Side-chain swaps in an antibody against ADP-ribose pyrophosphatase

Target, ADP-ribose pyrophosphatase from Chloroflexota: MSPLQIERTQSSETVFDGRLIDVRRDTVRLPNGMTAEREIVVHPNVIGVVPELPDGRIVLVRQFRKSAERILLEIPAGGIDEGETPEQAVAREMAEETGYRVGSVESLGSFYTSPGYSTEFMYLFTATDLESGPPTEDTDEIEVVELPLADALSRLPDREMADAKTQIALLLYARRQESR

Starting antibody Fv, with heavy (HC) and light (LC) chains each numbered sequentially: VH: EVQLQESGPSLVKPSQTLSLTCSVTGDFNPKQSWSWIRKFPGNKLEYMGYITKKGKARYHPSLKSRISITRDTSKNQHYLQLSSVTTEDTATYYCANKPLEYWGEGTLVTVSA VL: DIVLTQSPATLSVTPGDSVSLSCRASQSVVYFLHWYQQKSHESPRLLIKYVNELESGIPSRFSGSGSGTDFTLSINSVETEDFGMYFCQQSLSRHPTFGGGTKLEIK

The two are predicted to dock like this:
């Protein structure tokens, strides 16, 4: 089997400069010497978190996702701000979306969300030692939902759980809990 | 090294709009957020708001109805507009990056009839 | 809004004394708490970020501690250049706020 080869960028052009994302078009040289175009969505890197309460419930959020035209039940997640570590982003997003202040964070893994066209890379965490408090942002668009892990897992086939990062995170978390 | 400098009028009449410019020079990360802060007589600081490279602005709740922070990335400038000023808006105005590591020298703006 | 209360409002000391400045938050800011110094006729200067991370170029006599709602800036053996105003600031929320300040002055 021939080794896979990289596509060398010849030129790159930003074709959309948006509020969250950029879209660029790269002209690349293929291994066979021909050129092709690649459409790339430049997205900030993100965090996702499985927040665990002392009684074993996990903290999820429900919100409308315009791009999916659906209300989805998801793990808390958000972008990593300039100058922020991923762990700092977890603490900030948790306070923003749920009001919980996080005492401890532990890595649960990382992955590209849609590498076929997006630069977005996600860092997953578990969060413990949660202290409730008022949300630091308006949360009119977000509902906090606290469920036992088993209940959340039973919902994975449902349309409201049709969010890849949430399914990945809950399955990784469940596997880690079984090893403990 | 980053340098920030505020510019604009030092005297504004009540009910007018205060307009200030922050010019950024030197070796800076263009993806940084840029902030406006003011210091009242009596040494009280107020974080007025900030704008990111992507144009998302966040404002102090008490100012949200009359503040606008904008930018022109081609000129490396950020702008503060504060409408309907009163004498209570007399302060030294600073621009800074986030996390407030680099500050301008500040400019005193007096609101007086 | 997250209110930061600094105490004392004024602290009079002799050079060589060691001092502690208090900042109390109305709700937990986790570790999103920063300290600034402002001398007369100068712009504020970042001293410490995230409770205890000393900014580059700041003397090691400055240190920070605390978590959640109670935070302390400590200056071990105050020098004459340390006199001025000290402010804490939280960045947990998108609407950052400053404390009311502590004036450190010569006795």
């Amino acid at each position: 089997m021939s080794p896979l080869q990289i596509e060398r960028t010849q030129s790159s052009e930003t074709v959309f400069d948006g509020r969250l994302i950029d879209v660029r078009r790269d002209t690349v040289r293929l291994p066979n010497g021909m050129t092709a175009e690649r459409e790339i969505v430049v997205h900030p890197n993100v965090i996702g978190v499985v927040p665990e309460l002392p009684d074993g419930r996990i903290v999820l959020v429900r919100q409308f996702r315009k791009s999916a035209e659906r209300i989805l039940l998801e793990i808390p997640a958000g972008g990593i701000d300039e100058g922020e570590t991923p762990e700092q982003a977890v603490a900030r997003e948790m306070a923003e979306e749920t009001g919980y202040r996080v005492g401890s964070v532990e890595s649960l893994g990382s992955f590209y969300t849609s590498p076929g066209y997006s630069t977005e890379f996600m860092y997953l965490f578990t969060a413990t030692d949660l202290e409730s408090g008022p949300p630091t942002e308006d949360t009119d668009e977000i509902e906090v939902v606290e469920l036992p892990l088993a209940d959340a897992l039973s919902r994975l086939p449902d349309r409201e759980m049709a969010d890849a990062k949430t399914q990945i995170a809950l399955l990784l978390y469940a596997r880690r809990q079984e090893s403990r | 090294e980053v340098q920030l400098q505020e510019s604009g009028p030092s005297l504004v009449k009540p009910s007018q709009t205060l307009s200030l410019t922050c010019s950024v020079t030197g070796d800076f990360n263009p993806k940084q957020s840029w902030s406006w802060i003011r210091k009242f007589p009596g040494n009280k600081l107020e974080y007025m708001g900030y704008i990111t490279k992507k144009g998302k602005a966040r404002y102090h709740p008490s100012l949200k109805s009359r503040i606008s922070i904008t930018r022109d990335t081609s000129k490396n400038q950020h702008y503060l507009q504060l409408s309907s000023v009163t004498t209570e808006d007399t302060a030294t105005y600073y621009c800074a990056n986030k996390p407030l590591e680099y500050w301008g020298e500040g400019t005193l703006v007096t609101v007086s009839a | 809004d997250i209110v930061l209360t600094q105490s004392p409002a004024t602290l009079s000391v002799t050079p060589g004394d060691s001092v502690s400045l208090s900042c109390r938050a109305s709700q937990s800011v986790v570790y999103f708490l920063h300290w600034y110094q402002q001398k007369s006729h100068e712009s504020p200067r970042l001293l410490i970020k995230y409770v205890n991370e000393l900014e580059s170029g700041i003397p090691s006599r400055f240190s920070g501690s605390g978590s959640g709602t109670d935070f302390t800036l400590s200056i071990n053996s105050v020098e004459t250049e340390d006199f001025g105003m000290y402010f804490c600031q939280q960045s947990l929320s998108r609407h950052p706020t400053f404390g009311g300040g502590t004036k450190l002055e010569i006795k």

All structures and binding effects described here are computed, not measured.

Trial 1. Problem: With the starting design as the parent, what do HC S33R, HC K54P and LC R94K do? Solution: The variant is predicted to bind far more weakly. HC R33 in CDR-H1 gains a salt bridge to target D81, but proline in CDR-H2 gives up those to target D17 and D22. In CDR-L3, LC K94 loses arginine's bridges to target D81 and E96, so keeping a charge need not keep its contacts.

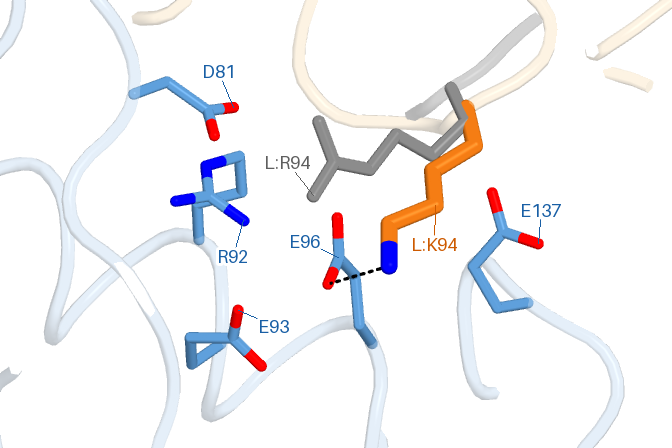
LC R94K near target D81, E96 and E137, with the old side chain gray, the new one orange and target residues blue. Dashes in these pictures mark polar contacts in a single prediction; only those that persist from model to model count as bonds in the text.

Trial 2. Problem: How do HC K31N and HC R58K fare? Solution: They score above the parent and are carried forward. HC position 31 only grazes target E82 either way. In CDR-H2, HC K58 loses arginine's salt bridge to target E137, while HC K98 in CDR-H3 gains one to target D81. This exchange does not clearly explain the improvement.

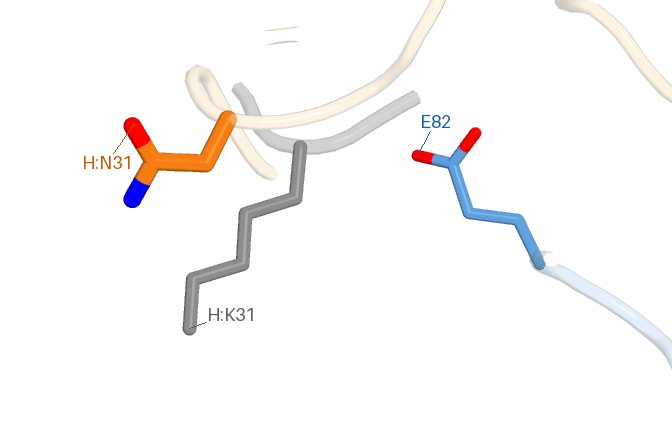
HC K31N beside target E82.

Trial 3. Problem: What follows from HC K54Y, HC K98F and LC Y50R? Solution: Predicted binding is far weaker. The two lysines paired with target D17, D22 and D81, and LC Y50 in CDR-L2 hydrogen-bonded to target Q88. The variant cannot be placed reliably, but uncharged rings are plausibly poor substitutes beside those carboxylates.

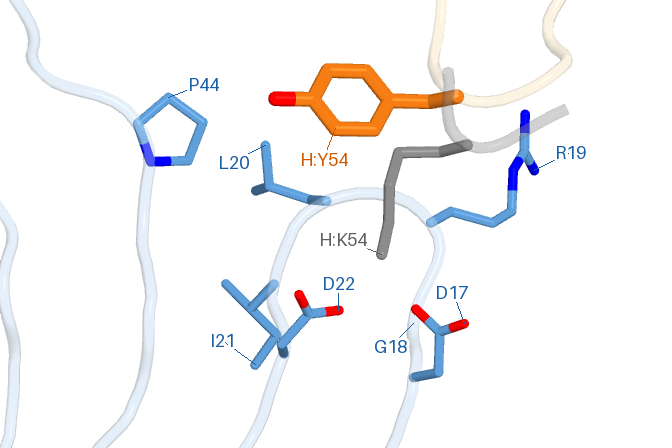
HC K54Y with target D17, G18, R19 and D22.

Trial 4. Problem: What about LC V30W in CDR-L1 with LC L92E in CDR-L3? Solution: This pair scores far below the parent. The valine rested against target R101, and the leucine against target A95 and T136. Extra bulk or a partly buried charge could disturb that fit, though the new pose is uncertain.

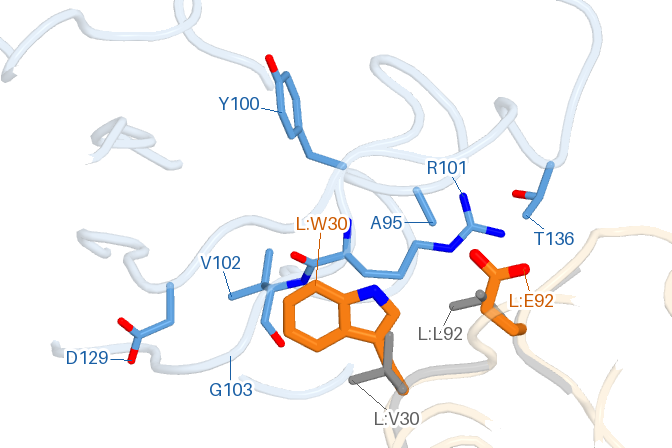
LC L92E and LC V30W laid onto the parent's pose, near target A95, R101 and T136.

Trial 5. Problem: How does the design respond to HC K54E, HC K56H and LC Y50V? Solution: It is expected to bind much more weakly. HC E54 puts a negative charge beside target D22, probably turning attraction into repulsion, and LC V50 scarcely reaches target Q88. A new hydrogen bond from HC H56 to the backbone of target R19 apparently cannot compensate.

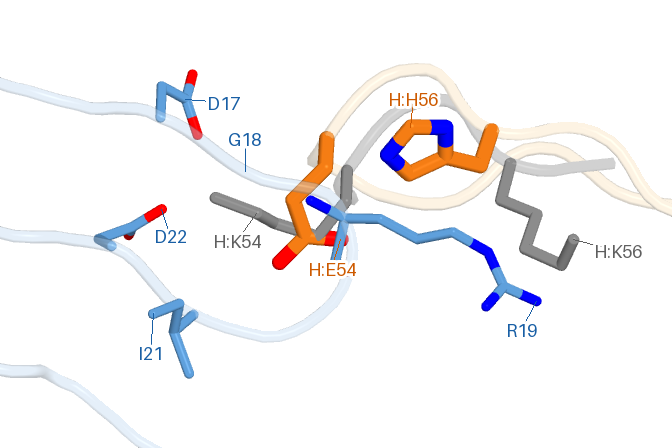
HC K54E and HC K56H near target D17, R19 and D22.

Trial 6. Problem: Where do LC S28R and LC Y50E leave the design? Solution: It scores far below the parent, with no dependable pose. In CDR-L1, LC S28 lay against target R101 and hydrogen-bonded to it through the backbone. An arginine there might repel R101, while glutamate removes the ring that covered target Q88.

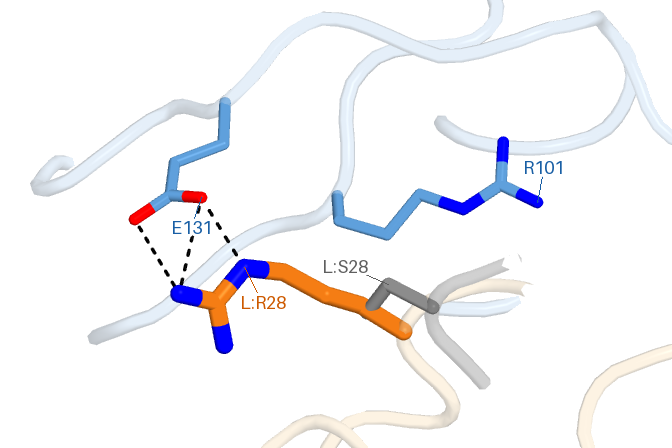
LC S28R with target R101 and E131.

Trial 7. Problem: What happens with HC K54M and LC F32Y? Solution: Much weaker binding is predicted, and the geometry is unresolved. Methionine resembles lysine in length but cannot form its salt bridges. Tyrosine adds a hydroxyl where LC F32, in CDR-L1, met the target helix at Q88, A91 and R92. Either swap could be responsible.

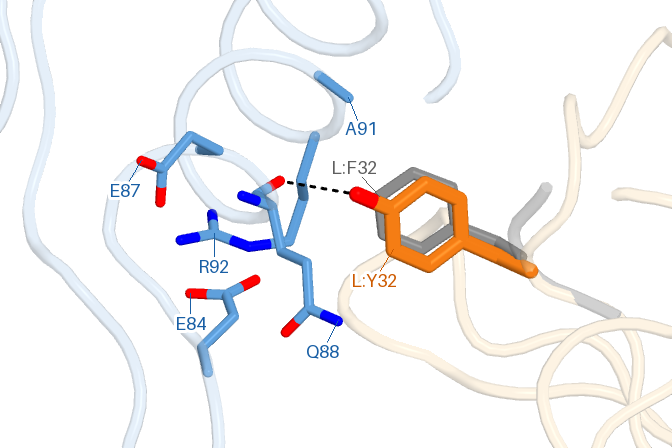
LC F32Y beside target Q88, A91 and R92.

Trial 8. Problem: What is the effect of HC Q32R and HC G55R? Solution: The variant is predicted to bind more tightly and becomes the parent. In CDR-H1, HC R32 forms a salt bridge with target E82, which glutamine only brushed. In CDR-H2, HC R55 pairs with target D17, where glycine had no lasting contact. HC P99 also settles against E82, although HC S33 loses a hydrogen bond to it. Long, positive side chains seem to suit these acidic sites.

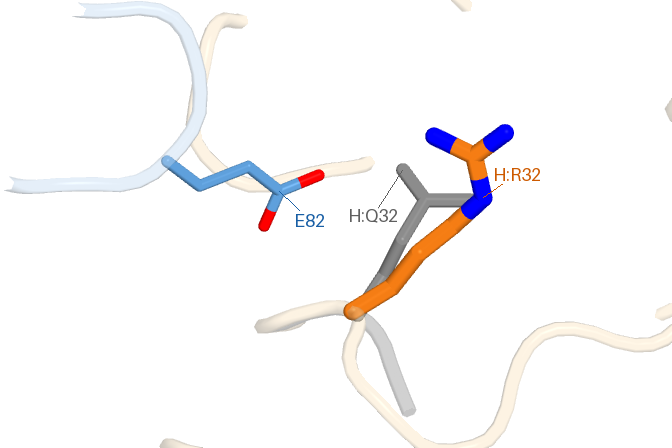
HC Q32R beside target E82.

Trial 9. Problem: How do HC P30K, HC S33G and HC R55G compare with this parent? Solution: They score below it. HC position 30 makes no stable contact either way, and HC G33 keeps the backbone hydrogen bond to target E82. Losing the bridge from HC R55 to target D17 is the likeliest cost, though HC P99 also slips off E82.

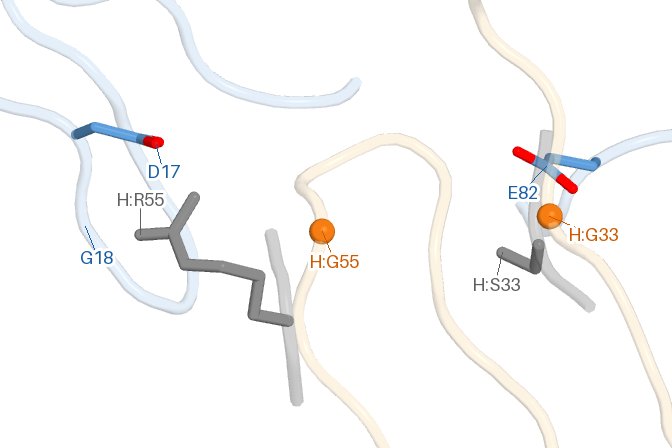
HC S33G and HC R55G with target D17, G18 and E82.

Trial 10. Problem: What if HC S33G comes with LC E55M instead? Solution: The variant scores about level with the parent, which stays. The backbone bond to target E82 survives, and LC position 55 in CDR-L2 holds no target contact before or after. This suggests that HC S33G was not the main cost in trial 9.

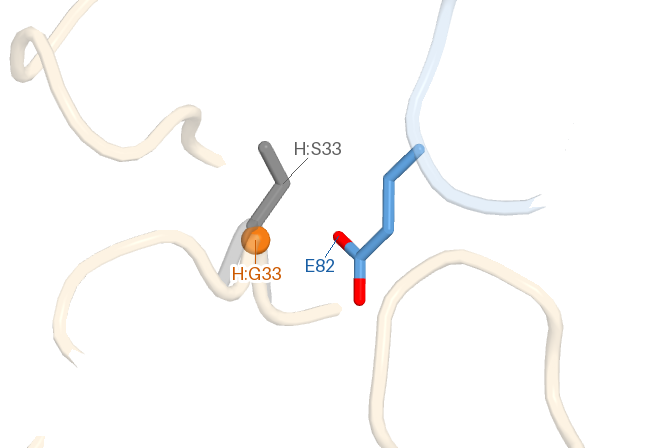
HC S33G beside target E82.

Trial 11. Problem: What comes of HC K54F, HC R55N and LC Y50L? Solution: The design is predicted to bind far more weakly. HC F54 lies against target R19, L20 and P44, but the salt bridges to target D17 and D22 are gone, and LC L50 hardly meets target Q88. Nonpolar packing appears not to replace the charge pairs.

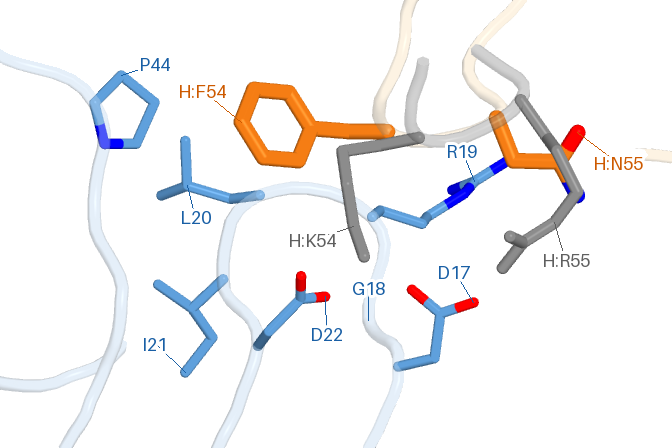
HC K54F and HC R55N near target D17, R19, L20, D22 and P44.

Trial 12. Problem: What do HC T52S, HC A57T and LC P96Y change? Solution: Together they score above the parent and are kept. HC T57 in CDR-H2 just brushes target R19, and the other two make no persistent contact. Elsewhere, LC L92 gains packing against target R101, while LC R94 loses it against target E137. The benefit may be indirect, perhaps through loop shape.

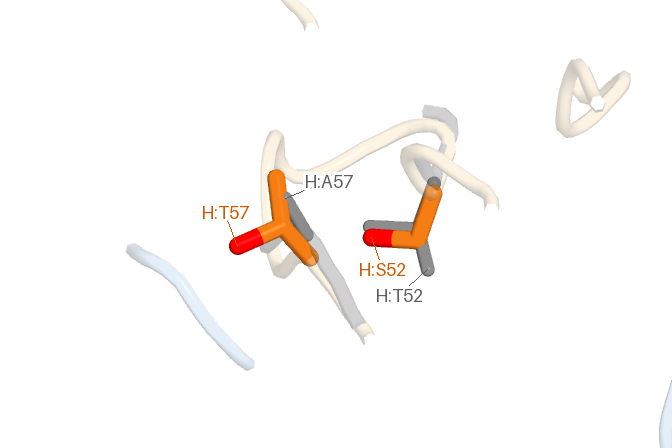
HC A57T and HC T52S, with no target residue close enough to draw.

Trial 13. Problem: How do LC Y50T and LC L92Y turn out? Solution: The pair scores far below the parent and yields no trustworthy pose. Threonine removes the ring beside target Q88, and tyrosine may be too large for the leucine's place among target A95, R101 and T136.

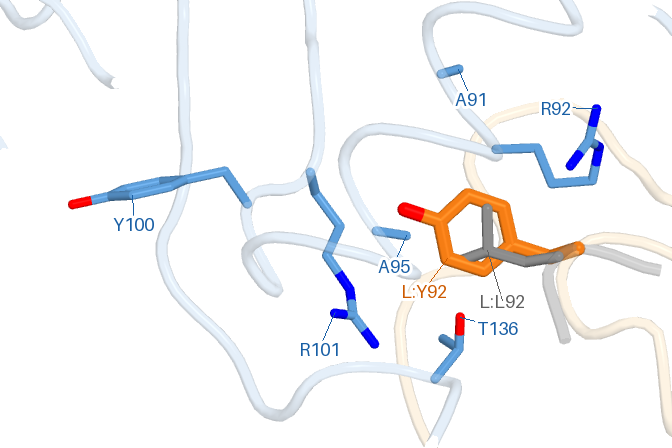
LC L92Y among target A95, R101 and T136.

Trial 14. Problem: What results from HC K56A with LC L92D? Solution: Binding is modelled as far weaker, with the antibody's placement in doubt. Alanine trims a CDR-H2 side chain that leaned on target R19. Aspartate, like glutamate in trial 4, brings charge to a site that may prefer a nonpolar group.

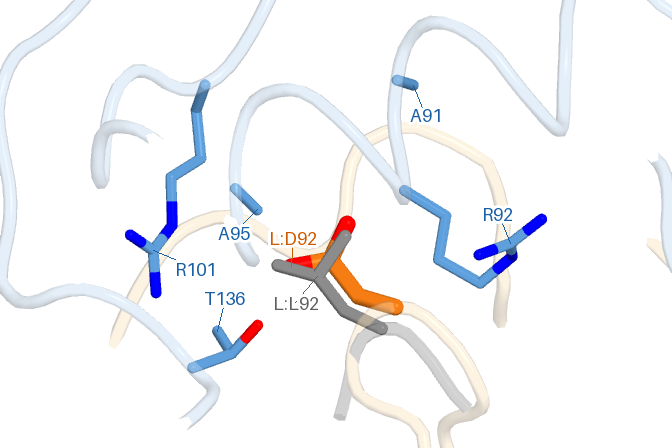
LC L92D near target A95, R101 and T136.

Trial 15. Problem: What about HC S33R, LC Y31H and LC Y50H together? Solution: They score far below the parent. Both LC tyrosines lay against target Q88, and smaller, more polar histidines may cover it less well. HC S33R also featured in trial 1, and without a reliable pose the effects cannot be separated.

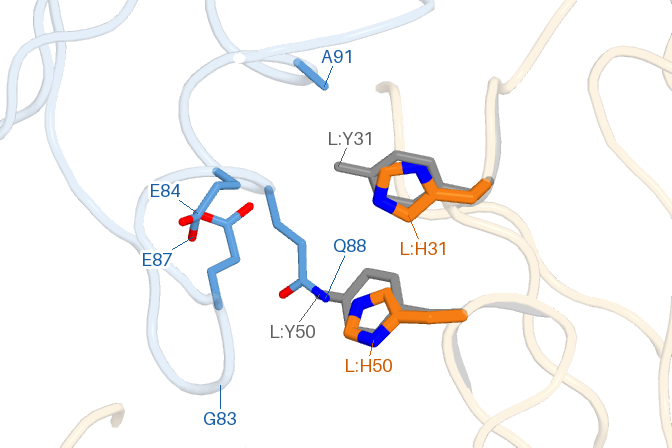
LC Y31H and LC Y50H laid onto the parent's pose, near target E84, E87 and Q88.

Trial 16. Problem: How do HC K54Q and LC F32M affect the design? Solution: It is predicted to bind more weakly. HC Q54 touches target R19 and L20 but loses the bridges to D17 and D22, and LC M32 lacks the ring's contact with target R92. Gains elsewhere, including a bridge from LC R94 to target E93, seem insufficient.

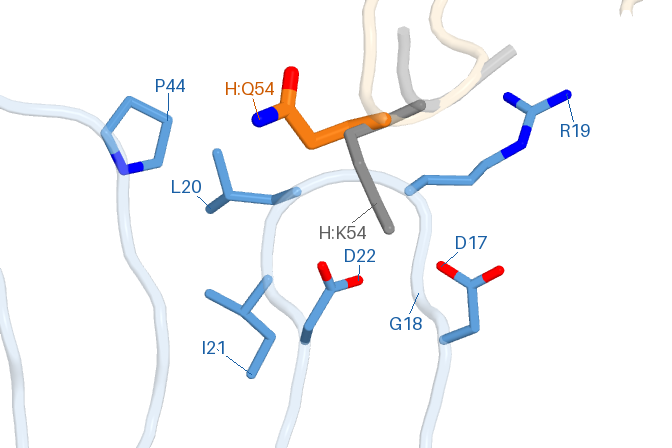
HC K54Q with target D17, R19, L20 and D22.

Trial 17. Problem: What happens with LC F32L and LC Y50F? Solution: Predicted binding is essentially unchanged, so the parent stays. LC F50 still covers target Q88, suggesting that the ring matters more than the hydroxyl. LC L32 keeps only the contact with target R92, a loss perhaps offset as LC R94 pairs with target E93.

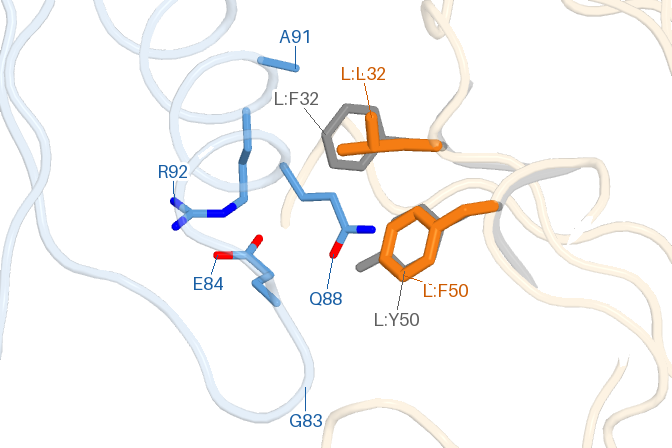
LC F32L and LC Y50F near target Q88, A91 and R92.

The best design comes from trial 12 and is predicted to bind far more tightly than the start. It carries HC K31N, Q32R, T52S, G55R, A57T and R58K, plus LC P96Y.

Final sequence: VH: EVQLQESGPSLVKPSQTLSLTCSVTGDFNPNRSWSWIRKFPGNKLEYMGYISKKRKTKYHPSLKSRISITRDTSKNQHYLQLSSVTTEDTATYYCANKPLEYWGEGTLVTVSA VL: DIVLTQSPATLSVTPGDSVSLSCRASQSVVYFLHWYQQKSHESPRLLIKYVNELESGIPSRFSGSGSGTDFTLSINSVETEDFGMYFCQQSLSRHYTFGGGTKLEIK

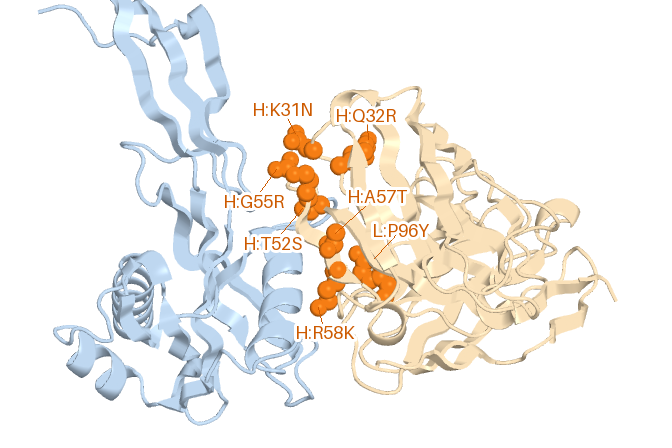
The final complex, with the target pale blue, the binder pale orange and side chains that differ from the start as orange spheres.

The predictions favor positive side chains facing the target's acids. In the confidently modelled final complex, HC K54 pairs with target D17 and D22, HC R55 with D17, HC R32 with E82, HC K98 with D81, and LC R94 with D81 and E96. HC K58 also reaches target E137, a bridge it lacked when introduced.

On the light chain they favor close packing: modest side chains at LC 28 and 30 against target R101, leucine at LC 92 among target A95, R101 and T136, and aromatic rings at LC 31 and 50 beside target Q88. Phenylalanine at LC 50 and leucine at LC 32 are tolerated together.

They argue against removing the positive charge at HC 54, putting an acid or a large ring at LC 92, and straying from tyrosine or phenylalanine at LC 50. Since every trial combines swaps, these preferences are inferred from recurring patterns.